# A nanobody against the ribonuclease P protein

A phenylalanine on a helix is the landmark of this site on the ribonuclease P protein component from an Oscillospiraceae bacterium. Beside it lie tyrosines, strand valines and basic side chains.

Target sequence: MKRYISIKENKDFKRLYFRGKSFVDPCFVMYVAKGKKGKTRIGITAGKKIGCAVCRNRAKRLIRAAFSSLANRITPGYDFIFVARIRMLEKKSYTIAEGMEKHLRAAGVWCEIPSD

Starting nanobody: EVQLVESGGGVVQPGGSLRLSCAASGFTSSELIMHWVRQAPGKGPEWVSSINIITGMTLYADSVKGRFTISRDNSKNTLYLQMNSLRPEDTALYYCARTRGMLDTQAELRAVLAYSSQGTLVTVSS

In silico complex, binder last:
């Protein structure tokens, strides 16, 4: 079940890139900042250095799959942006999810008891 | 430890151009924002421009927007500031910095100056 909203506006990407807290993973960079109360929003960026459109779309799908598998553990009220890194193209979504959980815990937005 | 060394300053006439460089070393942390800050003679520090080194997104002070371009060379860990259409009020000592976030307060700007190298001097005069 989808528990989040996509971030689409450039102003939100800019805010997260410059004002959000960053967490660097071998496969991605996660930005997090407070957003609308009770909402979870996610943006995904895959830049030119990832490769062609097929590679960029695969990177985005991997991030979406990983985030979706963890969504019921995420404290509501936060915005996230994930910037894909080239190493993620060699990984499966479960490996991406393991790294993502680590950073969500470090960011203090992880719920030990899943939400319904 | 991160070390930052500025260069490329000089004397130039109004309307002229200069390109400043900042050589970075020891970059290995979550400090993903690089900045240019300047201090004119007898004045407090002023933020000029910033770049997010992961995404390439940039920000500029209104006083330099359209005239200055911040950029970086990923392979050389070098930050640049291309300064075009220079004016006498651009005369200042220019510093680069690397931080986790924006420089929003005078205290933060003064900290950049206190912990930076000597900067690079730009003089715009006829």
């Amino acid at each position: 079940m989808k528990r989040y909203i996509s971030i689409k506006e450039n102003k939100d990407f800019k805010r997260l890139y410059f004002r959000g807290k960053s967490f660097v993973d071998p496969c991605f960079v996660m930005y997090v900042a407070k957003g609308k109360k009770g909402k979870t929003r996610i943006g995904i960026t895959a830049g030119k250095k990832i490769g062609c459109a097929v590679c960029r779309n695969r990177a985005k799908r991997l991030i979406r799959a990983a985030f979706s598998s963890l969504a019921n553990r995420i404290t509501p009220g936060y915005d996230f942006i994930f910037v894909a890194r080239i190493r993620m193209l060699e990984k499966k979504s479960y490996t991406i999810a393991e790294g993502m959980e680590k950073h969500l815990r470090a960011a203090g937005v992880w719920c030990e008891i899943p939400s319904d | 430890e991160v070390q930052l060394v500025e260069s490329g300053g000089g004397v130039v006439q109004p309307g002229g151009s200069l390109r400043l460089s900042c050589a970075a070393s020891g970059f290995t942390s979550s400090e993903l924002i690089m900045h240019w800050v300047r201090q004119a003679p007898g004045k407090g520090p002023e933020w000029v421009s910033s770049i997010n080194i992961i995404t390439g997104m940039t920000l500029y002070a209104d006083s330099v927007k359209g005239r200055f371009t911040i950029s970086r060379d990923n392979s050389k860990n070098t930050l640049y500031l291309q300064m075009n259409s220079l004016r006498p009020e651009d005369t200042a000592l220019y510093y680069c910095a690397r931080t986790r976030g924006m420089l929003d307060t005078q205290a933060e700007l003064r900290a950049v100056l206190a912990y930076s190298s000597q900067g690079t001097l730009v003089t715009v005069s006829s």

The structures and binding effects described here may be plausible, but all were computed rather than measured. Numbering is sequential along each chain and follows no antibody scheme.

Initially, the binder's Ile33, Asn52, Met57, Leu59 and Met102 surrounded that phenylalanine, target Phe18, while binder Asp104 formed a salt bridge with target Arg19. Each mutant was built on and compared with the template, meaning the best design so far.

## The aromatic helix and its flanks

With T55V engineered into the binder, the target was predicted to find it a tighter partner. In CDR2, Thr55 had rested on target Tyr17; valine kept that contact and also reached target Val83. Trading a hydroxyl for a methyl probably suited this nonpolar junction of helix and strand. The mutant became the template.

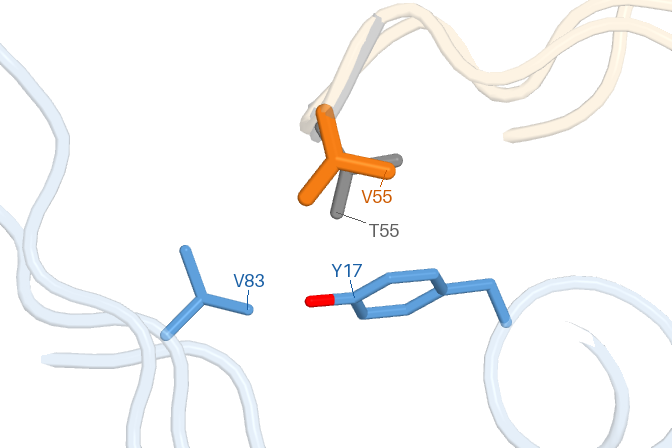
T55V beside target Tyr17 and Val83, with the old side chain gray, the new one orange and target residues blue. In every panel, a dashed line is a polar contact in that particular model; only those that persist from model to model count as bonds in the text.

Against the target, L32N/M102I was computed to perform worse than the template. Binder Leu32 had skimmed the target's strands, and asparagine hydrogen-bonded to Ser22 there. In CDR3, Ile102 retained target Arg19 but exchanged methionine's packing on target Phe18 for a bond between backbones. The new bonds may not have repaid the lost packing, though either edit could be responsible.

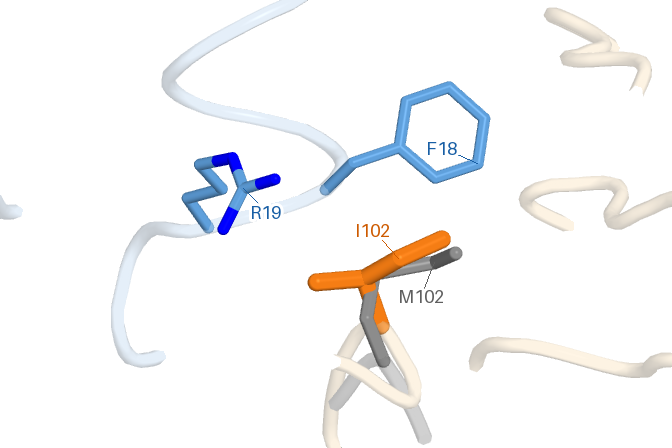
M102I with target Phe18 and Arg19.

Frankly, S29F/V55T looked like a step backward in the predictions. Binder residue 29 only grazed target Val24, before and after, while Thr55 gave up target Val83. Reversing the earlier gain was the likely cost.

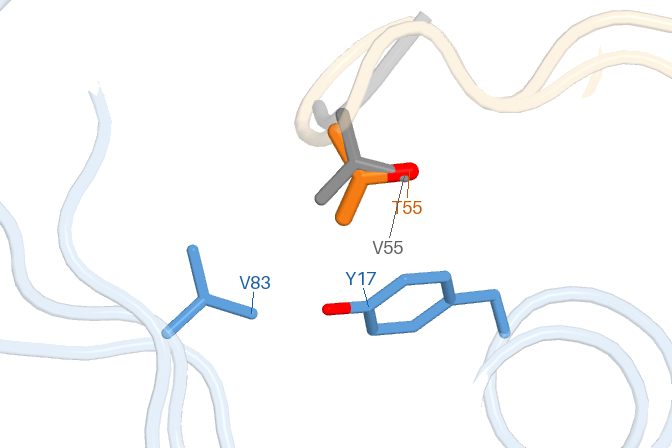
V55T with target Tyr17 and Val83.

## The strand surface

Carrying I54V/G101L, the modelled complex appeared about as stable as the template's. The shorter binder Val54 held target Val83 but lost target Val29, and binder Leu101 merely brushed target Phe18, Arg19 and Gly20. The effects may have been small or offsetting, and neither edit was kept.

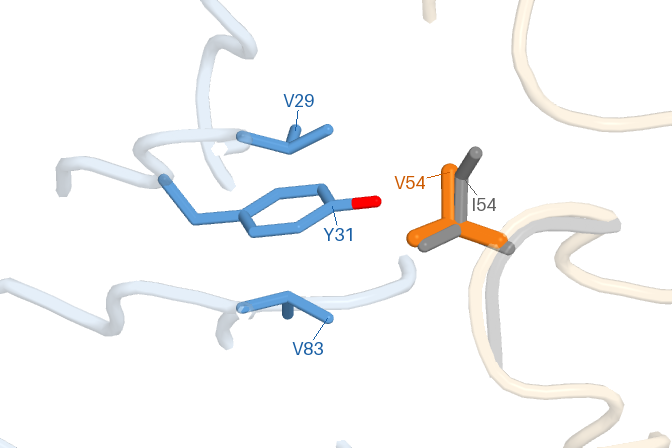
I54V with target Val29, Tyr31 and Val83.

I54R/L59I was a large predicted loss for binding. Binder Arg54 still lay against target Val29 and Val83, but brought a positive charge close to target Arg85. Binder Ile59 preserved leucine's contacts with target Lys14 and Phe18. Repulsion was a plausible cause, although the edits were not separated.

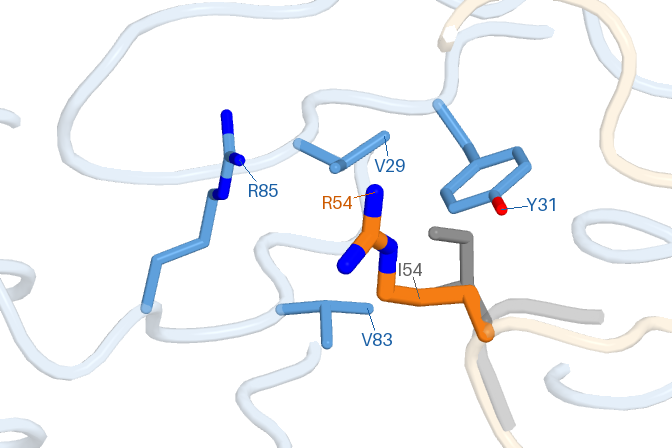
I54R with target Val29, Tyr31, Val83 and Arg85.

Given L32I, the binder was expected to be a far looser partner. Leucine had lightly touched target Ser22, Val24, Val29 and Tyr31, whereas isoleucine settled against Tyr31. These contacts hardly explain so large a drop; perhaps branching near the backbone disturbed CDR1.

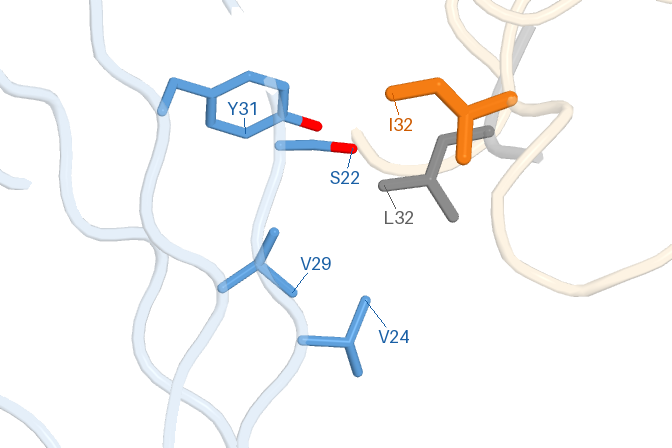
L32I with target Ser22, Val24, Val29 and Tyr31.

## CDR2 against the helix

The N52F mutant performed far worse than the template in the predictions. Binder Asn52 had hydrogen-bonded to the target's Tyr17 backbone and to Tyr31 while leaning on Phe18. The mutant could not be placed reliably, so its contacts are unknown. A phenyl ring cannot make those bonds and probably crowded the site.

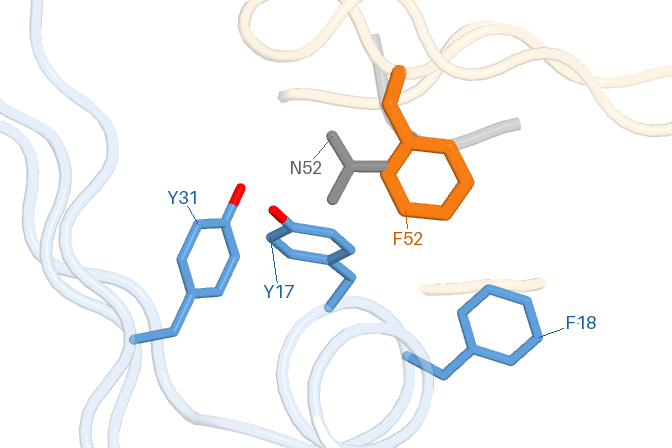
N52F with target Tyr17, Phe18 and Tyr31.

With I51L, the computed complex seemed as stable as before, and the template stood. Both side chains made only glancing contact with target Phe18, suggesting that this swap of isomers changed little at the interface.

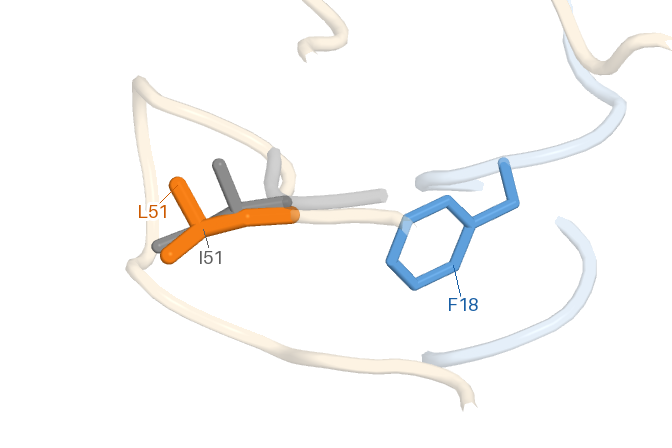
I51L with target Phe18.

M57Y looked like a setback for predicted binding. Tyrosine kept methionine's packing on target Lys14, Tyr17 and Phe18 and added a hydrogen bond to target Asn10. The contacts do not account for the loss, though a rigid ring may have fitted the helix less comfortably.

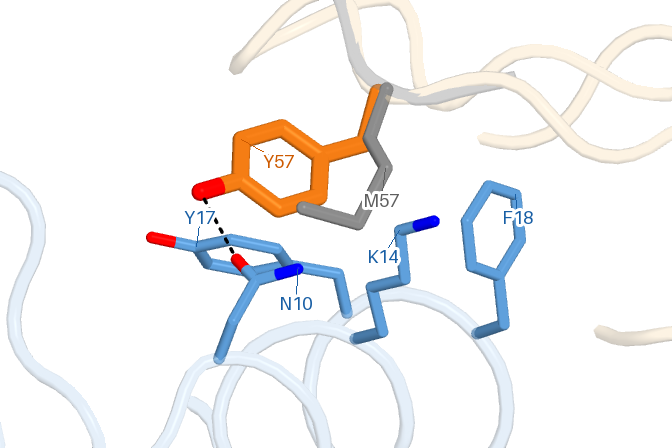
M57Y with target Asn10, Lys14, Tyr17 and Phe18.

S50H/N52S was a heavy loss for computed binding, and no dependable binding geometry emerged. Serine may have been too short to reproduce binder Asn52's hydrogen bonds, while histidine added bulk where binder Ser50 had just reached target Phe18. Either could have done the damage.

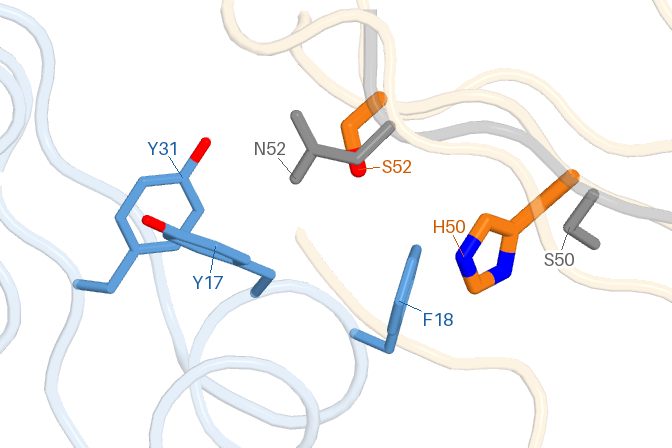
S50H/N52S with target Tyr17, Phe18 and Tyr31.

With M57V built in, the target was predicted to find an essentially unchanged partner. Valine covered target Lys14, Tyr17 and Phe18 as methionine had, so a smaller aliphatic group apparently sufficed. The template retained Met57.

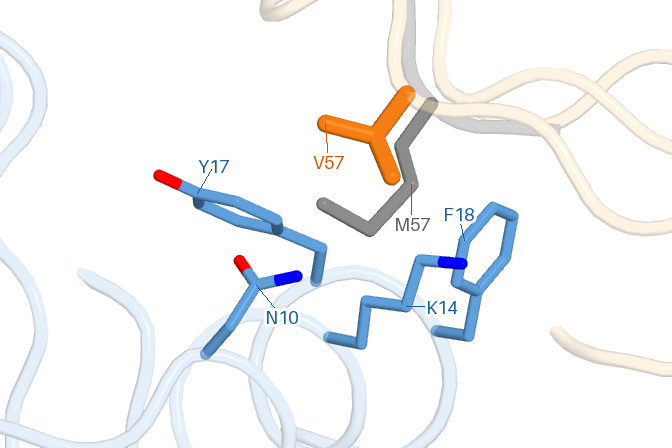
M57V with target Asn10, Lys14, Tyr17 and Phe18.

## CDR1 at the edge of the site

The S29I mutant was computed to perform on par with the template. Isoleucine packed against target Val24, which serine had only grazed, but this peripheral contact seemed to be worth little. The edit was not carried forward.

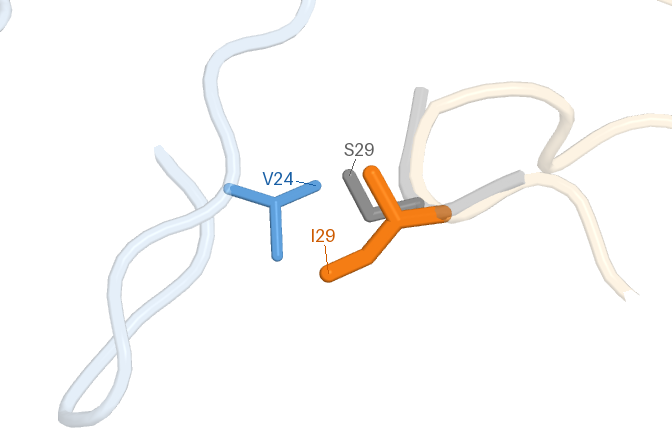
S29I with target Val24.

Carrying S30G/A111K, the modelled complex appeared more stable, and both edits entered the template. Binder Ser30 had brushed target Ser22, and glycine brushed target Val24 as well. Binder residue 111 had no persistent target contact in either form. Glycine may have let CDR1 relax, but the contacts explain little and neither edit can take sole credit.

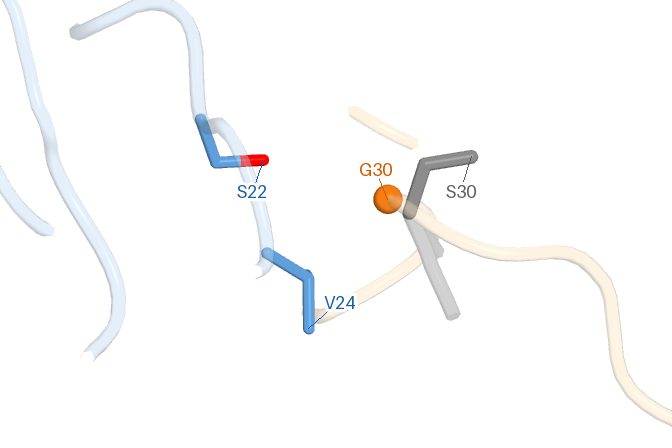
S30G with target Ser22 and Val24.

## CDR3 at the end of the helix

R100A/M102G looked like a step backward in predicted affinity. Binder Arg100 had made no lasting contact, and alanine scarcely reached target Gly20. Binder Gly102 replaced methionine's packing on target Phe18 and Arg19 with backbone hydrogen bonds, while binder Ser50 came to rest on Phe18. As with the mutant containing M102I, lost side-chain packing was a reasonable but unproven explanation.

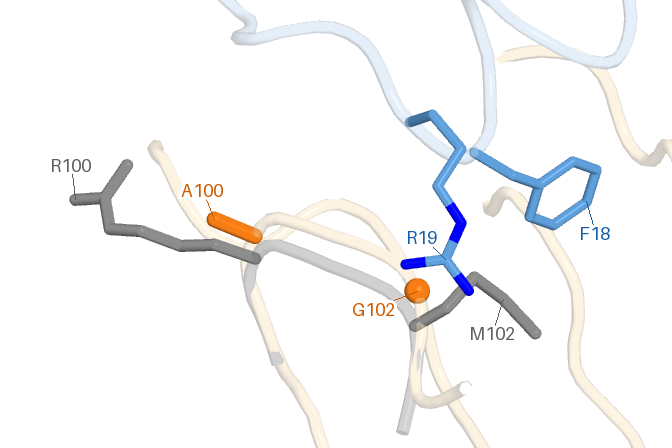
R100A/M102G with target Phe18 and Arg19.

## CDR2 across strand and helix

I54E was a predicted gain for binding and joined the template. Glutamate preserved isoleucine's packing on target Val29 and Val83 and added a salt bridge to target Arg85; binder Leu32 also settled onto target Val29. Its methylenes presumably served the valines while its carboxylate met the arginine, a reading consistent with the poor showing of the Arg54 mutant.

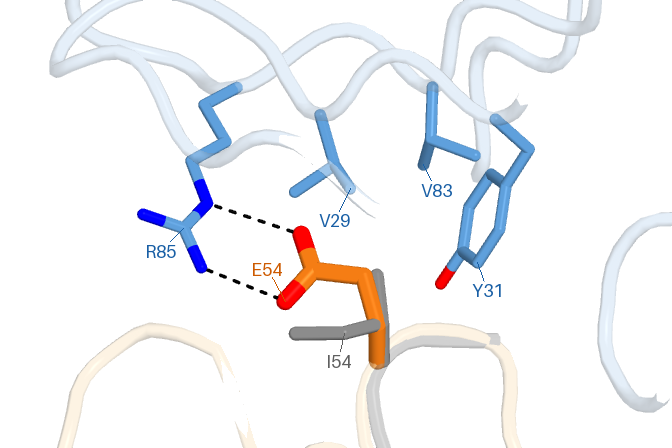
I54E with target Val29, Tyr31, Val83 and Arg85.

With S50Y/M57L introduced, the binder was expected to be a much looser partner. No trustworthy arrangement of the complex was found. Binder Ser50 had sat at the fringe of target Phe18, and binder Met57 along the helix. Since position 57 had tolerated valine, crowding by tyrosine seemed the likelier cause, but position 50 was never changed alone.

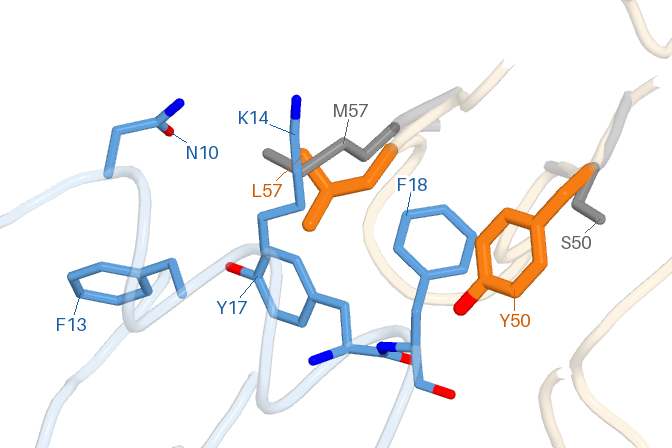
S50Y/M57L laid onto the template's pose, with target Asn10, Phe13, Lys14, Tyr17 and Phe18.

## The whole interface

The best design carried S30G/I54E/T55V/A111K and was predicted to bind far better than the starting nanobody. Its interface was modelled with confidence and included a hydrogen bond from the binder's Gly30 backbone to target Ser22.

Final sequence: EVQLVESGGGVVQPGGSLRLSCAASGFTSGELIMHWVRQAPGKGPEWVSSINIEVGMTLYADSVKGRFTISRDNSKNTLYLQMNSLRPEDTALYYCARTRGMLDTQAELRKVLAYSSQGTLVTVSS

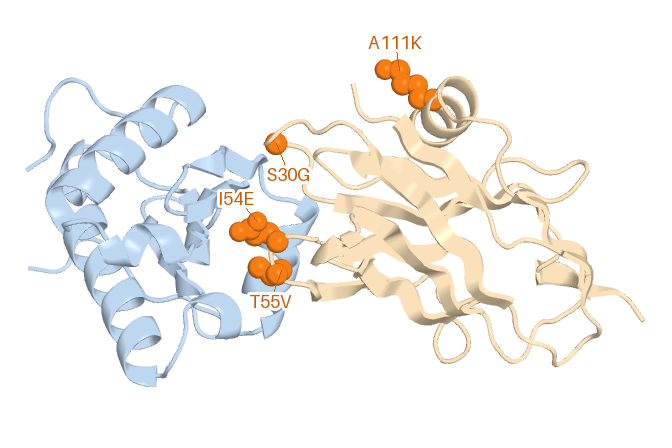
The final complex, with the target pale blue, the binder pale orange and side chains that differ from the start as orange spheres.

The predictions favored a binder that wrapped target Phe18 in nonaromatic, hydrophobic side chains at positions 33, 57, 59 and 102, with Asn52 supplying hydrogen bonds among them. Toward the strands, they favored leucine at binder position 32, valine at 55 and glutamate at 54. Acidic groups met the target's arginines, binder Glu54 pairing with Arg85 and binder Asp104 with Arg19, although Asp104, like Ile33, was never varied. Binder Gly30 and Lys111 were favored as a pair.

The predictions argued against aromatic rings at binder positions 52 and 57 and isoleucine at 32. Less certainly, because these edits came with others, they disfavored bulk at 50, positive charge at 54 and replacing Met102. Extra hydrogen bonds did not ensure a predicted gain; the clearest improvements kept the existing packing and added a contact matched to the neighboring target residue.